The starting design is a 126-residue nanobody (VHH) against the ferrous iron transporter FeoA-like domain-containing protein from Aureispira. It sits with CDR2 against a target helix and CDR3 reaching from that helix across a neighboring strand. All structures here are computer models, and every binding outcome is a prediction drawn from them.

Target sequence, possibly one domain of the protein: MVLTDLNVGEKAIIENFNNPQVELVMTDMGCPLGTTIELYHKTLSNGPISIKTASGNLLAIRSNEAKNLTIRKQ

Starting nanobody: QVQLQESGGGLVQAGGSLRLSCAASGSTFIIIPMGWYRQAPGKEREFVAGILARRRTYYADSVKGRFTISRDNAKNTVYLQMNSLKPEDTAVYYCAVQVTLDLSSGSFKRENMDYWGQGTQVTVSS

Backbone model:
């Protein structure tokens, strides 16, 4: 499943990134492959999706970019 | 919300150096992509340098090799070391942050930056 499929409050493990640039940015942000994230907030209108990292940081990602994260729901 | 404060601008002779600082503050601050932009009189604001959360950097071709962007995440501060300054570098320099990430391009497009500082003047005399 991709990040856009996750519901608020659900946790997931990042299994893959759909291109190398997304992987580079997410790894730099502290979210490499195999890390756990929590969906913190998403809007009804394809607005930004916010995730909470294991370290407690909040990241906002454009909805169209969120499809680039392949996840496994915990 | 994020507040940005630039410092380190001034008057310098061509060939000289300046170091700009941008301190970020806010109750919900996170480690986020930050960039420097500049605007000369009568021109549009243009990208200078950007840095992701940790170490990946980007430079405009006009400054590559002369300017270095860095950050100190413990202080929530980003720096722009400007060496070999030229009169055409004269501008107001703005710090900016991207809160909503553009993952695909690593882009520091002006329209993707969510918060801006007040700017600091850099004047390079001949």
């Amino acid at each position: 499943m991709v990040l856009t499929d996750l519901n608020v409050g659900e946790k997931a493990i990042i299994e893959n990134f759909n291109n190398p640039q997304v992987e580079l940015v997410m790894t730099d942000m502290g979210c490499p492959l195999g890390t756990t994230i929590e969906l913190y907030h998403k809007t009804l209108s394809n607005g930004p999706i916010s995730i909470k990292t294991a370290s407690g940081n909040l990241l906002a990602i454009r909805s169209n970019e969120a499809k680039n994260l392949t996840i496994r729901k915990q | 919300q994020v507040q940005l404060q630039e410092s380190g601008g001034g008057l310098v002779q061509a060939g000289g150096s300046l170091r700009l600082s941008c301190a970020a503050s806010g109750s919900t601050f996170i480690i986020i992509p930050m960039g420097w932009y500049r605007q000369a009189p009568g021109k549009e604001r243009e990208f200078v340098a950007g840095i992701l959360a940790r170490r990946r950097t980007y430079y405009a071709d006009s400054v590559k090799g002369r300017f270095t962007i860095s950050r100190d995440n413990a202080k929530n501060t980003v720096y722009l070391q400007m060496n070999s300054l030229k009169p055409e570098d004269t501008a107001v320099y703005y710090c900016a942050v991207q809160v909503t990430l553009d993952l695909s391009s690593g882009s520091f497009k002006r329209e993707n930056m969510d918060y801006w500082g007040q700017g600091t003047q850099v004047t390079v005399s001949s």

Numbering runs sequentially along each chain, without an antibody scheme. In CDR2, the backbone of binder A53, R54 and R55 hydrogen-bonds to target D28, while binder L52 rests against target V25 and D28. In CDR3, binder L101 pairs its backbone with target A60, and binder L103 lies among target V22, V25, M26, I61 and E65. Substitutions are always in the binder. Each mutant is made from and compared with the baseline, the best design so far.

With G106R, the binder is predicted to bind the target less avidly. Binder G106, in CDR3, only grazes target Q21, and the mutant cannot be placed reliably, so its contacts are unknown. Glycine allows backbone angles that other residues resist, and the loop may need that freedom or lack room for arginine.

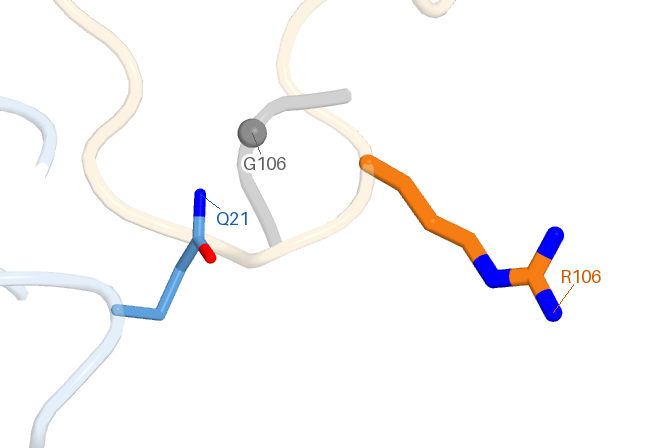
G106R laid onto the earlier pose near target Q21, with the old side chain gray, the new one orange and target residues blue. The close-ups each come from a single predicted structure, whose polar contacts are dashed; only those that persist from model to model count as bonds in the text.

When R54G, R55W and Y58R are introduced together, predicted binding declines. In the baseline, binder R54 and R55 hydrogen-bond to target D28, and binder Y58 to target Q21. The mutant has no dependable pose. Removing two arginines beside an aspartate could be costly, as could losing the tyrosine's bond, but these effects cannot be separated.

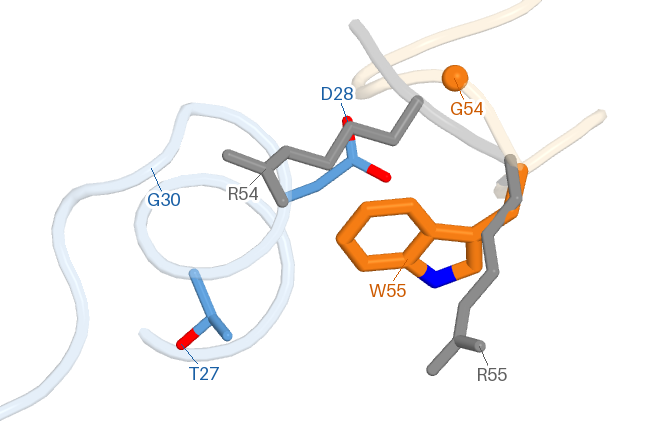
R54G and R55W laid onto the earlier pose, with target T27, D28 and G30.

Note: I30G, I31M and T100P together are expected to weaken the complex. Binder I30 has no consistent contact, binder I31 just brushes target M29, and binder T100 lies against target P48 and R62. The mutant's placement is uncertain. Glycine may loosen CDR1 and proline may distort CDR3, though no single substitution can be blamed.

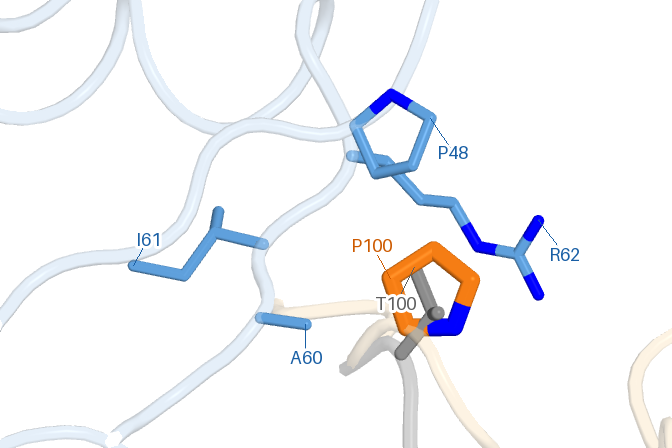
T100P with target P48, A60, I61 and R62.

With I30V, the binder may well bind about as before, according to the models. The shorter side chain meets target N57, where isoleucine has no regular partner, and neighboring binder F29 picks up target S50. These added CDR1 contacts bring no clear benefit, and the baseline stays.

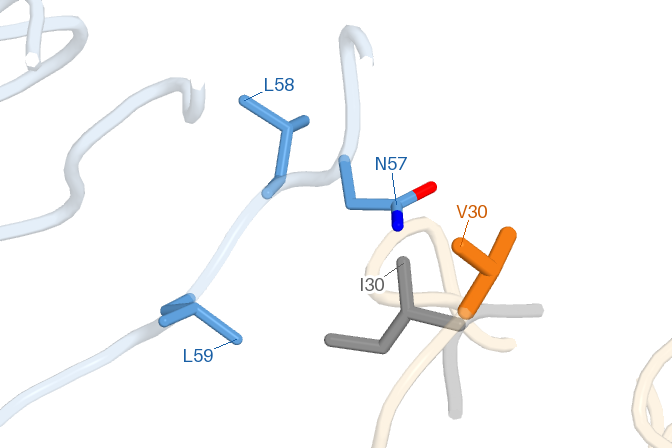
I30V with target N57, L58 and L59.

When V99P is introduced, computed binding declines. Binder V99 has only a glancing contact with target A60, and the mutant gives no trustworthy pose, so contacts explain little. Proline lacks a backbone NH and restricts the chain, which may misdirect the stretch of CDR3 that follows.

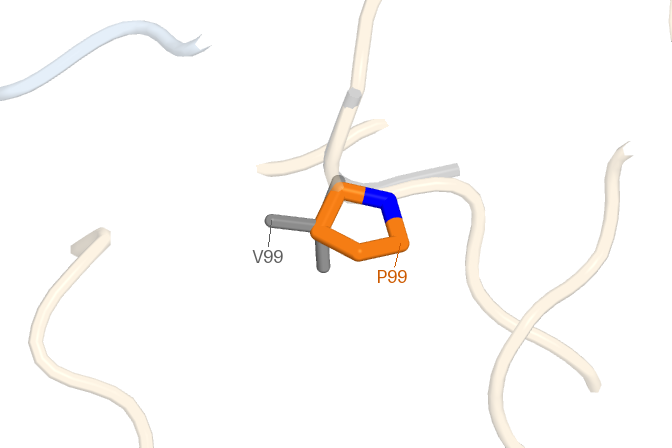
V99P, with no target residue close enough to draw.

Note: L101F is expected to weaken the complex. Binder L101 sets its side chain against target M29 while its backbone bonds to target A60. With phenylalanine, the model finds no convincing arrangement. The ring is still hydrophobic, but may be too broad and rigid to fit while the backbones stay paired.

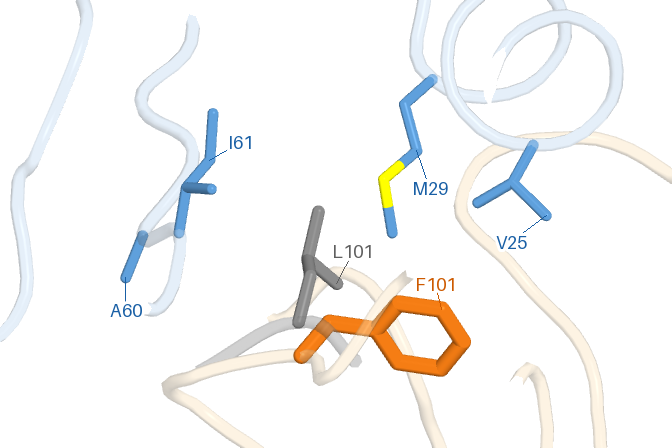
L101F with target V25, M29, A60 and I61.

With L52V, the binder is predicted to bind less avidly. Binder L52 reaches target V25 and D28 on the helix, and the mutant's position is unresolved. Valine is shorter and branches closer to the backbone, so it may fall short of that surface.

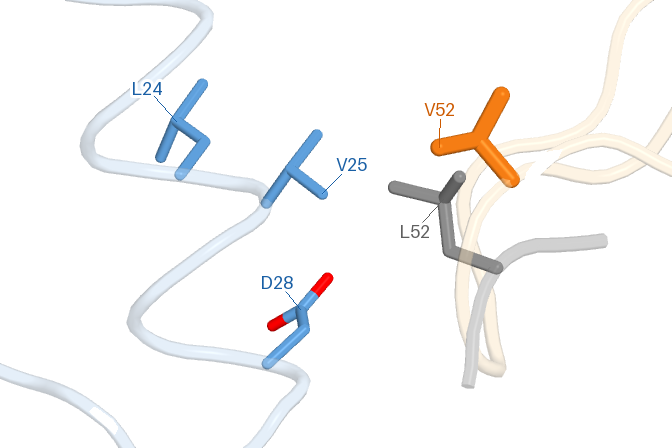
L52V with target L24, V25 and D28.

When L52G is introduced, modeled binding also declines. Glycine removes the side chain that meets target V25 and D28, and again no reliable pose emerges. Both results suggest that this position needs leucine's nonpolar reach.

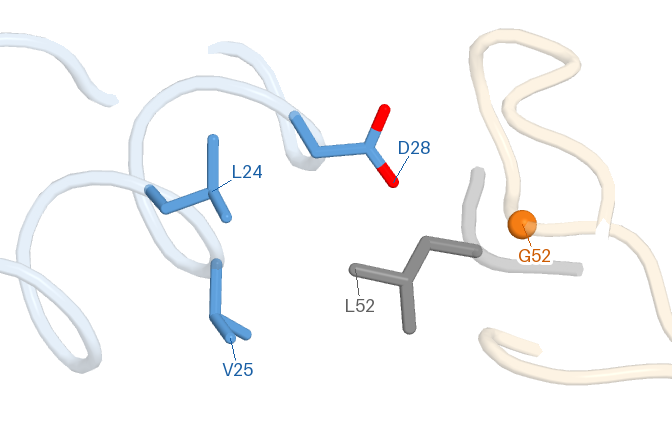
L52G with target L24, V25 and D28.

Note: L101G is expected to weaken the complex greatly. The mutant cannot be docked with any certainty. Glycine could in principle still bond to target A60, but it offers target M29 no side chain and makes the loop more flexible. Taken with L101F, this suggests that an aliphatic side chain of about leucine's size supports the backbone pairing.

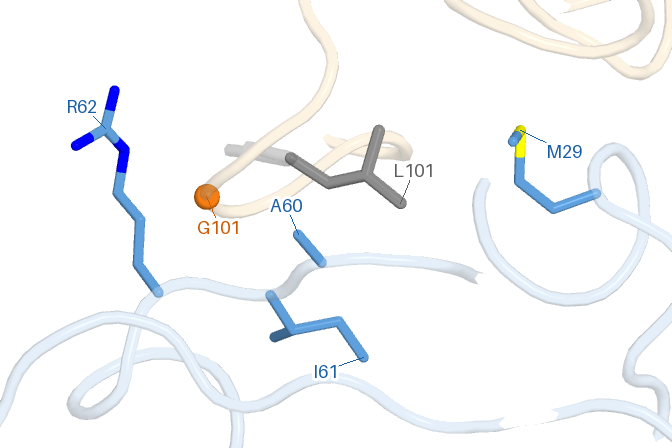
L101G laid onto the earlier pose, with target M29, A60, I61 and R62.

With R54N, T100I and S105G together, the binder is predicted to bind less avidly. In the baseline, binder R54 lies along target D28 and bonds to it, binder T100 meets target P48 and R62, and binder S105 skims target Q21. The mutant has no settled pose, leaving it open whether the shorter CDR2 side chain or either CDR3 change is responsible.

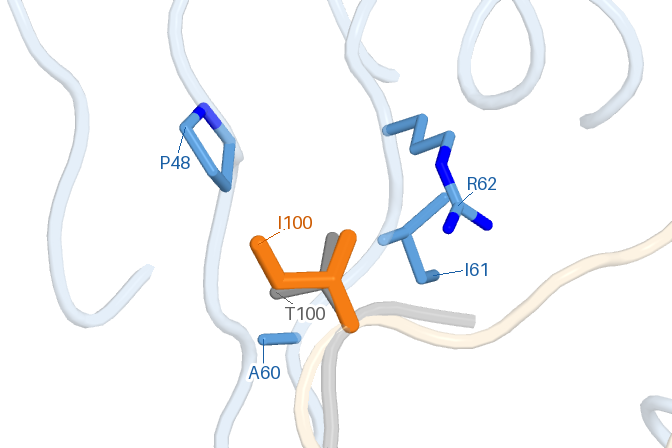
T100I with target P48, A60, I61 and R62.

When A53R, R56Q and G106D are introduced together, predicted binding declines. Binder A53 sits close to target D28 and M29, binder R56 leans on target L24, and binder G106 is at the rim. No dependable model of the new contacts is available. Crowding at 53 is one possible cause, and losing the glycine, as in G106R, is another.

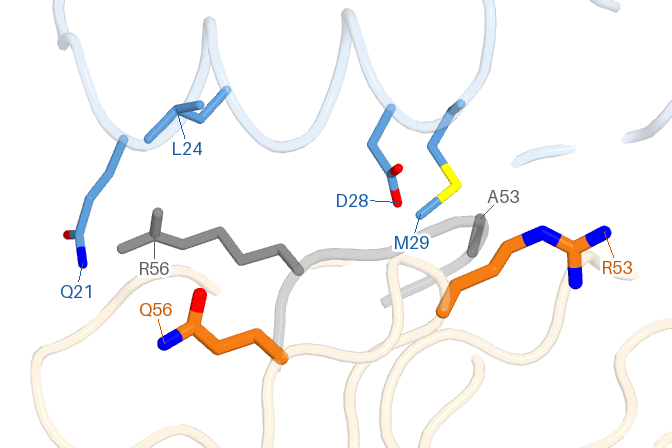
A53R and R56Q with target Q21, L24, D28 and M29.

Note: R54Y, R56Y and S107P together are expected to strengthen the complex. Binder Y54 gives up arginine's hydrogen bonds to target D28 but lies against both D28 and M29. Binder Y56 keeps the contact with target L24 and adds D28, while binder P107 meets target Q21, where serine has no steady partner. CDR1 also engages, with binder F29 on target S50 and binder I30 on target M29 and N57.

In exchange, binder L52 loses target D28, and binder A53 loses its bond to D28 and its contact with M29. Broad rings covering the helix plausibly outweigh these losses, and proline may steady CDR3, but the credit belongs to the set. All three substitutions enter the baseline.

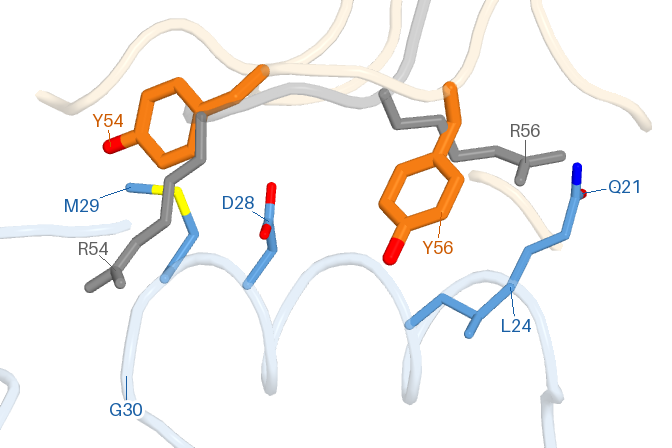
R54Y and R56Y with target Q21, L24, D28, M29 and G30.

With Y56R, L101V and D102P together, the binder is predicted to bind less avidly. Binder R56 forms a salt bridge with target D28 but leaves L24. Binder V101 touches target M29 and keeps the backbone bond to A60, yet loses the one that the baseline now makes to R62. Binder P102 relieves a like-charge approach to target E65, but gives up aspartate's hydrogen bond to N64 and its close contact with R62.

The pose shifts. Binder F29 and I31 bond to the backbone of target L58, and F29 loses its contacts with target S50, L59 and A60. The more favorable charges apparently do not compensate for the disturbed fit.

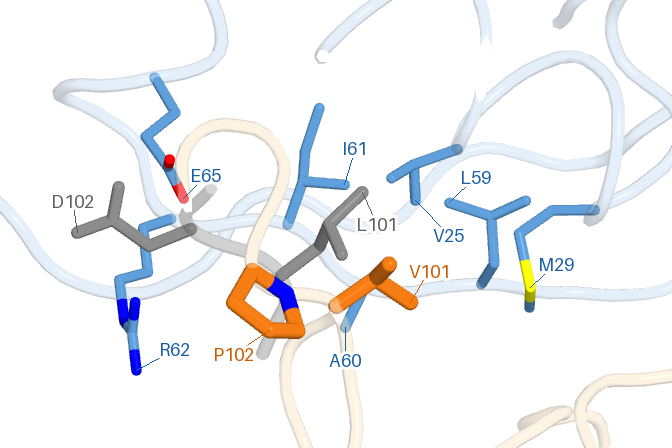
L101V and D102P with target V25, M29, L59, A60, I61, R62 and E65.

When T100I is introduced alone, predicted binding improves, and the substitution is kept. Isoleucine retains threonine's contacts with target P48, I61 and R62 and drops the one with A60. The gain probably reflects a better chemical match, with hydrocarbon replacing a hydroxyl beside largely nonpolar groups. Its earlier showing with R54N and S105G may reflect those companions or the different baseline.

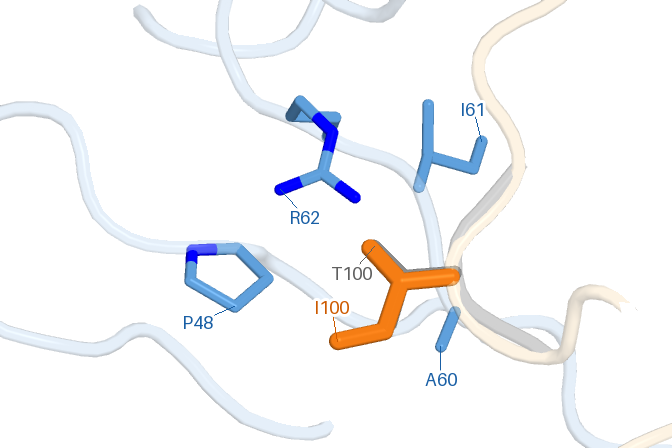
T100I with target P48, A60, I61 and R62.

Note: P33A is expected to strengthen the complex greatly, and it joins the baseline. Neither proline nor alanine at this CDR1 position makes a consistent target contact. The changes appear in CDR2, where binder A53 gains target V25, and binder Y54 gains a bond from its backbone to target D28 and a contact with M29. The effect is presumably indirect, with the removal of proline's constraint letting the adjacent loop settle against the helix.

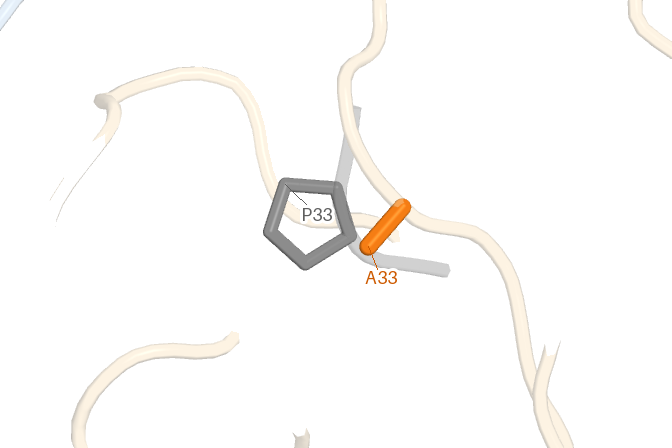
P33A, with no target residue close enough to draw.

With Y54F, the binder is predicted to bind much as before, and tyrosine stays. Phenylalanine makes the same contacts with target D28 and M29 and the same backbone bond to D28. The ring and backbone seem to do the work, with little help from the hydroxyl.

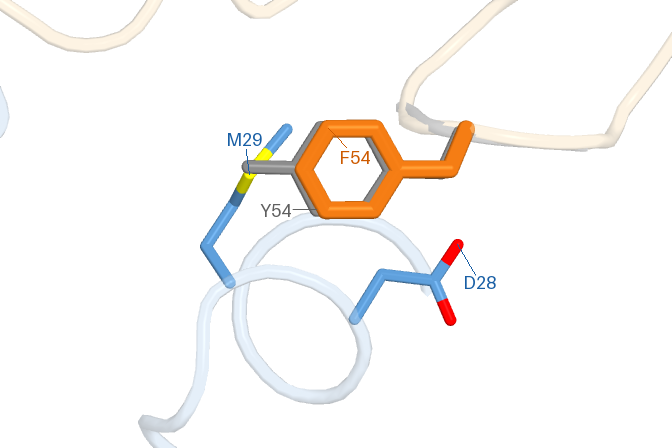
Y54F with target D28 and M29.

When V99I is introduced, computed binding holds about steady, and the baseline is unchanged. Both side chains only graze target A60, and binder Y56 loses its contact with target D28 at no evident cost. Compared with the earlier V99P, this suggests that backbone shape matters more at 99 than a small change in size.

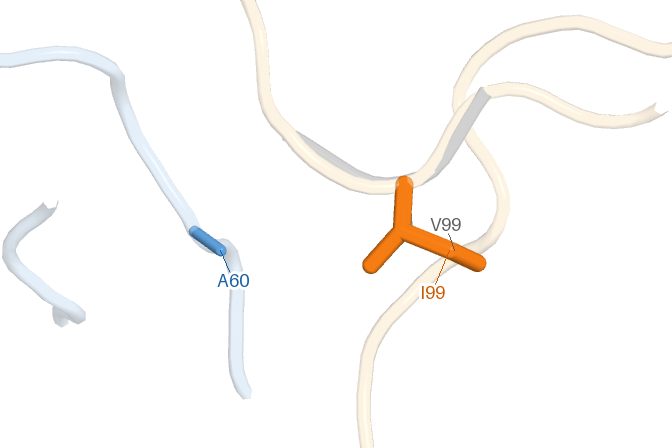
V99I with target A60.

Note: A53Y is expected to weaken the complex. Alanine nestles against target V25 and D28, whereas tyrosine contacts M29 and bonds to D28 through its backbone. Around it, binder I30 loses target M29 and L58, binder I32 moves from target V25 to M29, and binder L103 gains target V25. The ring appears to displace CDR1, a crowding effect that would also fit the earlier mutant containing A53R.

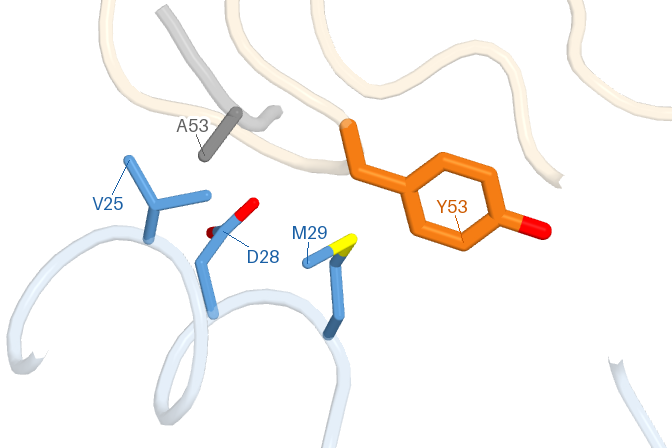
A53Y with target V25, D28 and M29.

With F29G, Y58K and I100V together, the binder is predicted to bind far less avidly. Binder F29 spans target S50, L58, L59 and A60, while glycine only brushes L58. Binder K58 loses tyrosine's hydrogen bond to target Q21 and finds no regular partner. Binder V100 keeps isoleucine's contacts and adds target A60, and binder I32 gains target L59. The lost aromatic side chains are the likelier cause, though neither is tested alone.

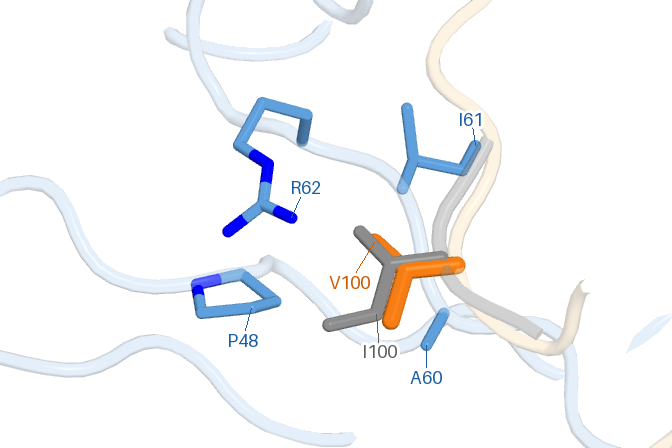
I100V with target P48, A60, I61 and R62.

The best design overall carries P33A, R54Y, R56Y, T100I and S107P. It has a confidently modeled interface and is predicted to bind far better than the start.

Final nanobody: QVQLQESGGGLVQAGGSLRLSCAASGSTFIIIAMGWYRQAPGKEREFVAGILAYRYTYYADSVKGRFTISRDNAKNTVYLQMNSLKPEDTAVYYCAVQVILDLSSGPFKRENMDYWGQGTQVTVSS

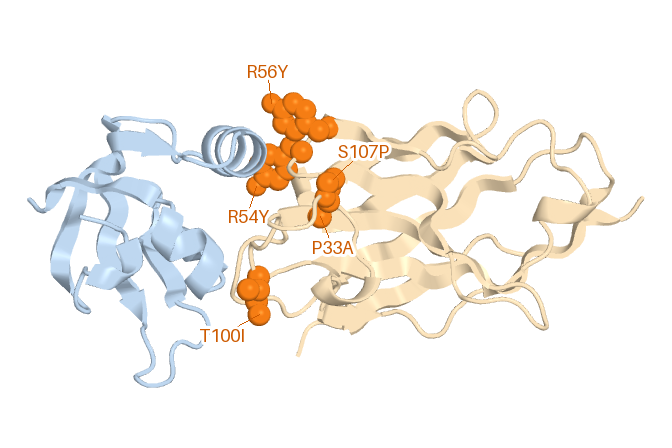
The final complex, with the target pale blue, the binder pale orange and the changed side chains as orange spheres.

On the target helix around L24, V25, D28 and M29, the predictions favor broad nonpolar coverage: leucine at binder 52, a small residue at 53, either tyrosine or phenylalanine at 54, and tyrosine at 56, though its benefit is never isolated. Polar contacts accompany this in the final model, where binder R55 forms a salt bridge with target D28 and binder Y58 hydrogen-bonds to target Q21, against which binder P107 also rests.

Along the target strands, they favor isoleucine at binder 100 against target P48, I61 and R62, and leucine at binder 101, which meets target V25, M26 and I61 while pairing its backbone with A60 and R62. An aromatic side chain at binder 29 appears to suit the strand surface, with binder I30 bonding to the backbone of target L58. Binder D102, L103 and S104 complete the interface through a salt bridge to target R62, nonpolar contact with V22, and hydrogen bonds to N64 and E65.

The predictions also favor alanine over proline at binder 33, even without direct contact. They disfavor shrinking binder L52, adding bulk at 53, placing glycine or phenylalanine at 101, putting proline at 99, and replacing G106 with arginine.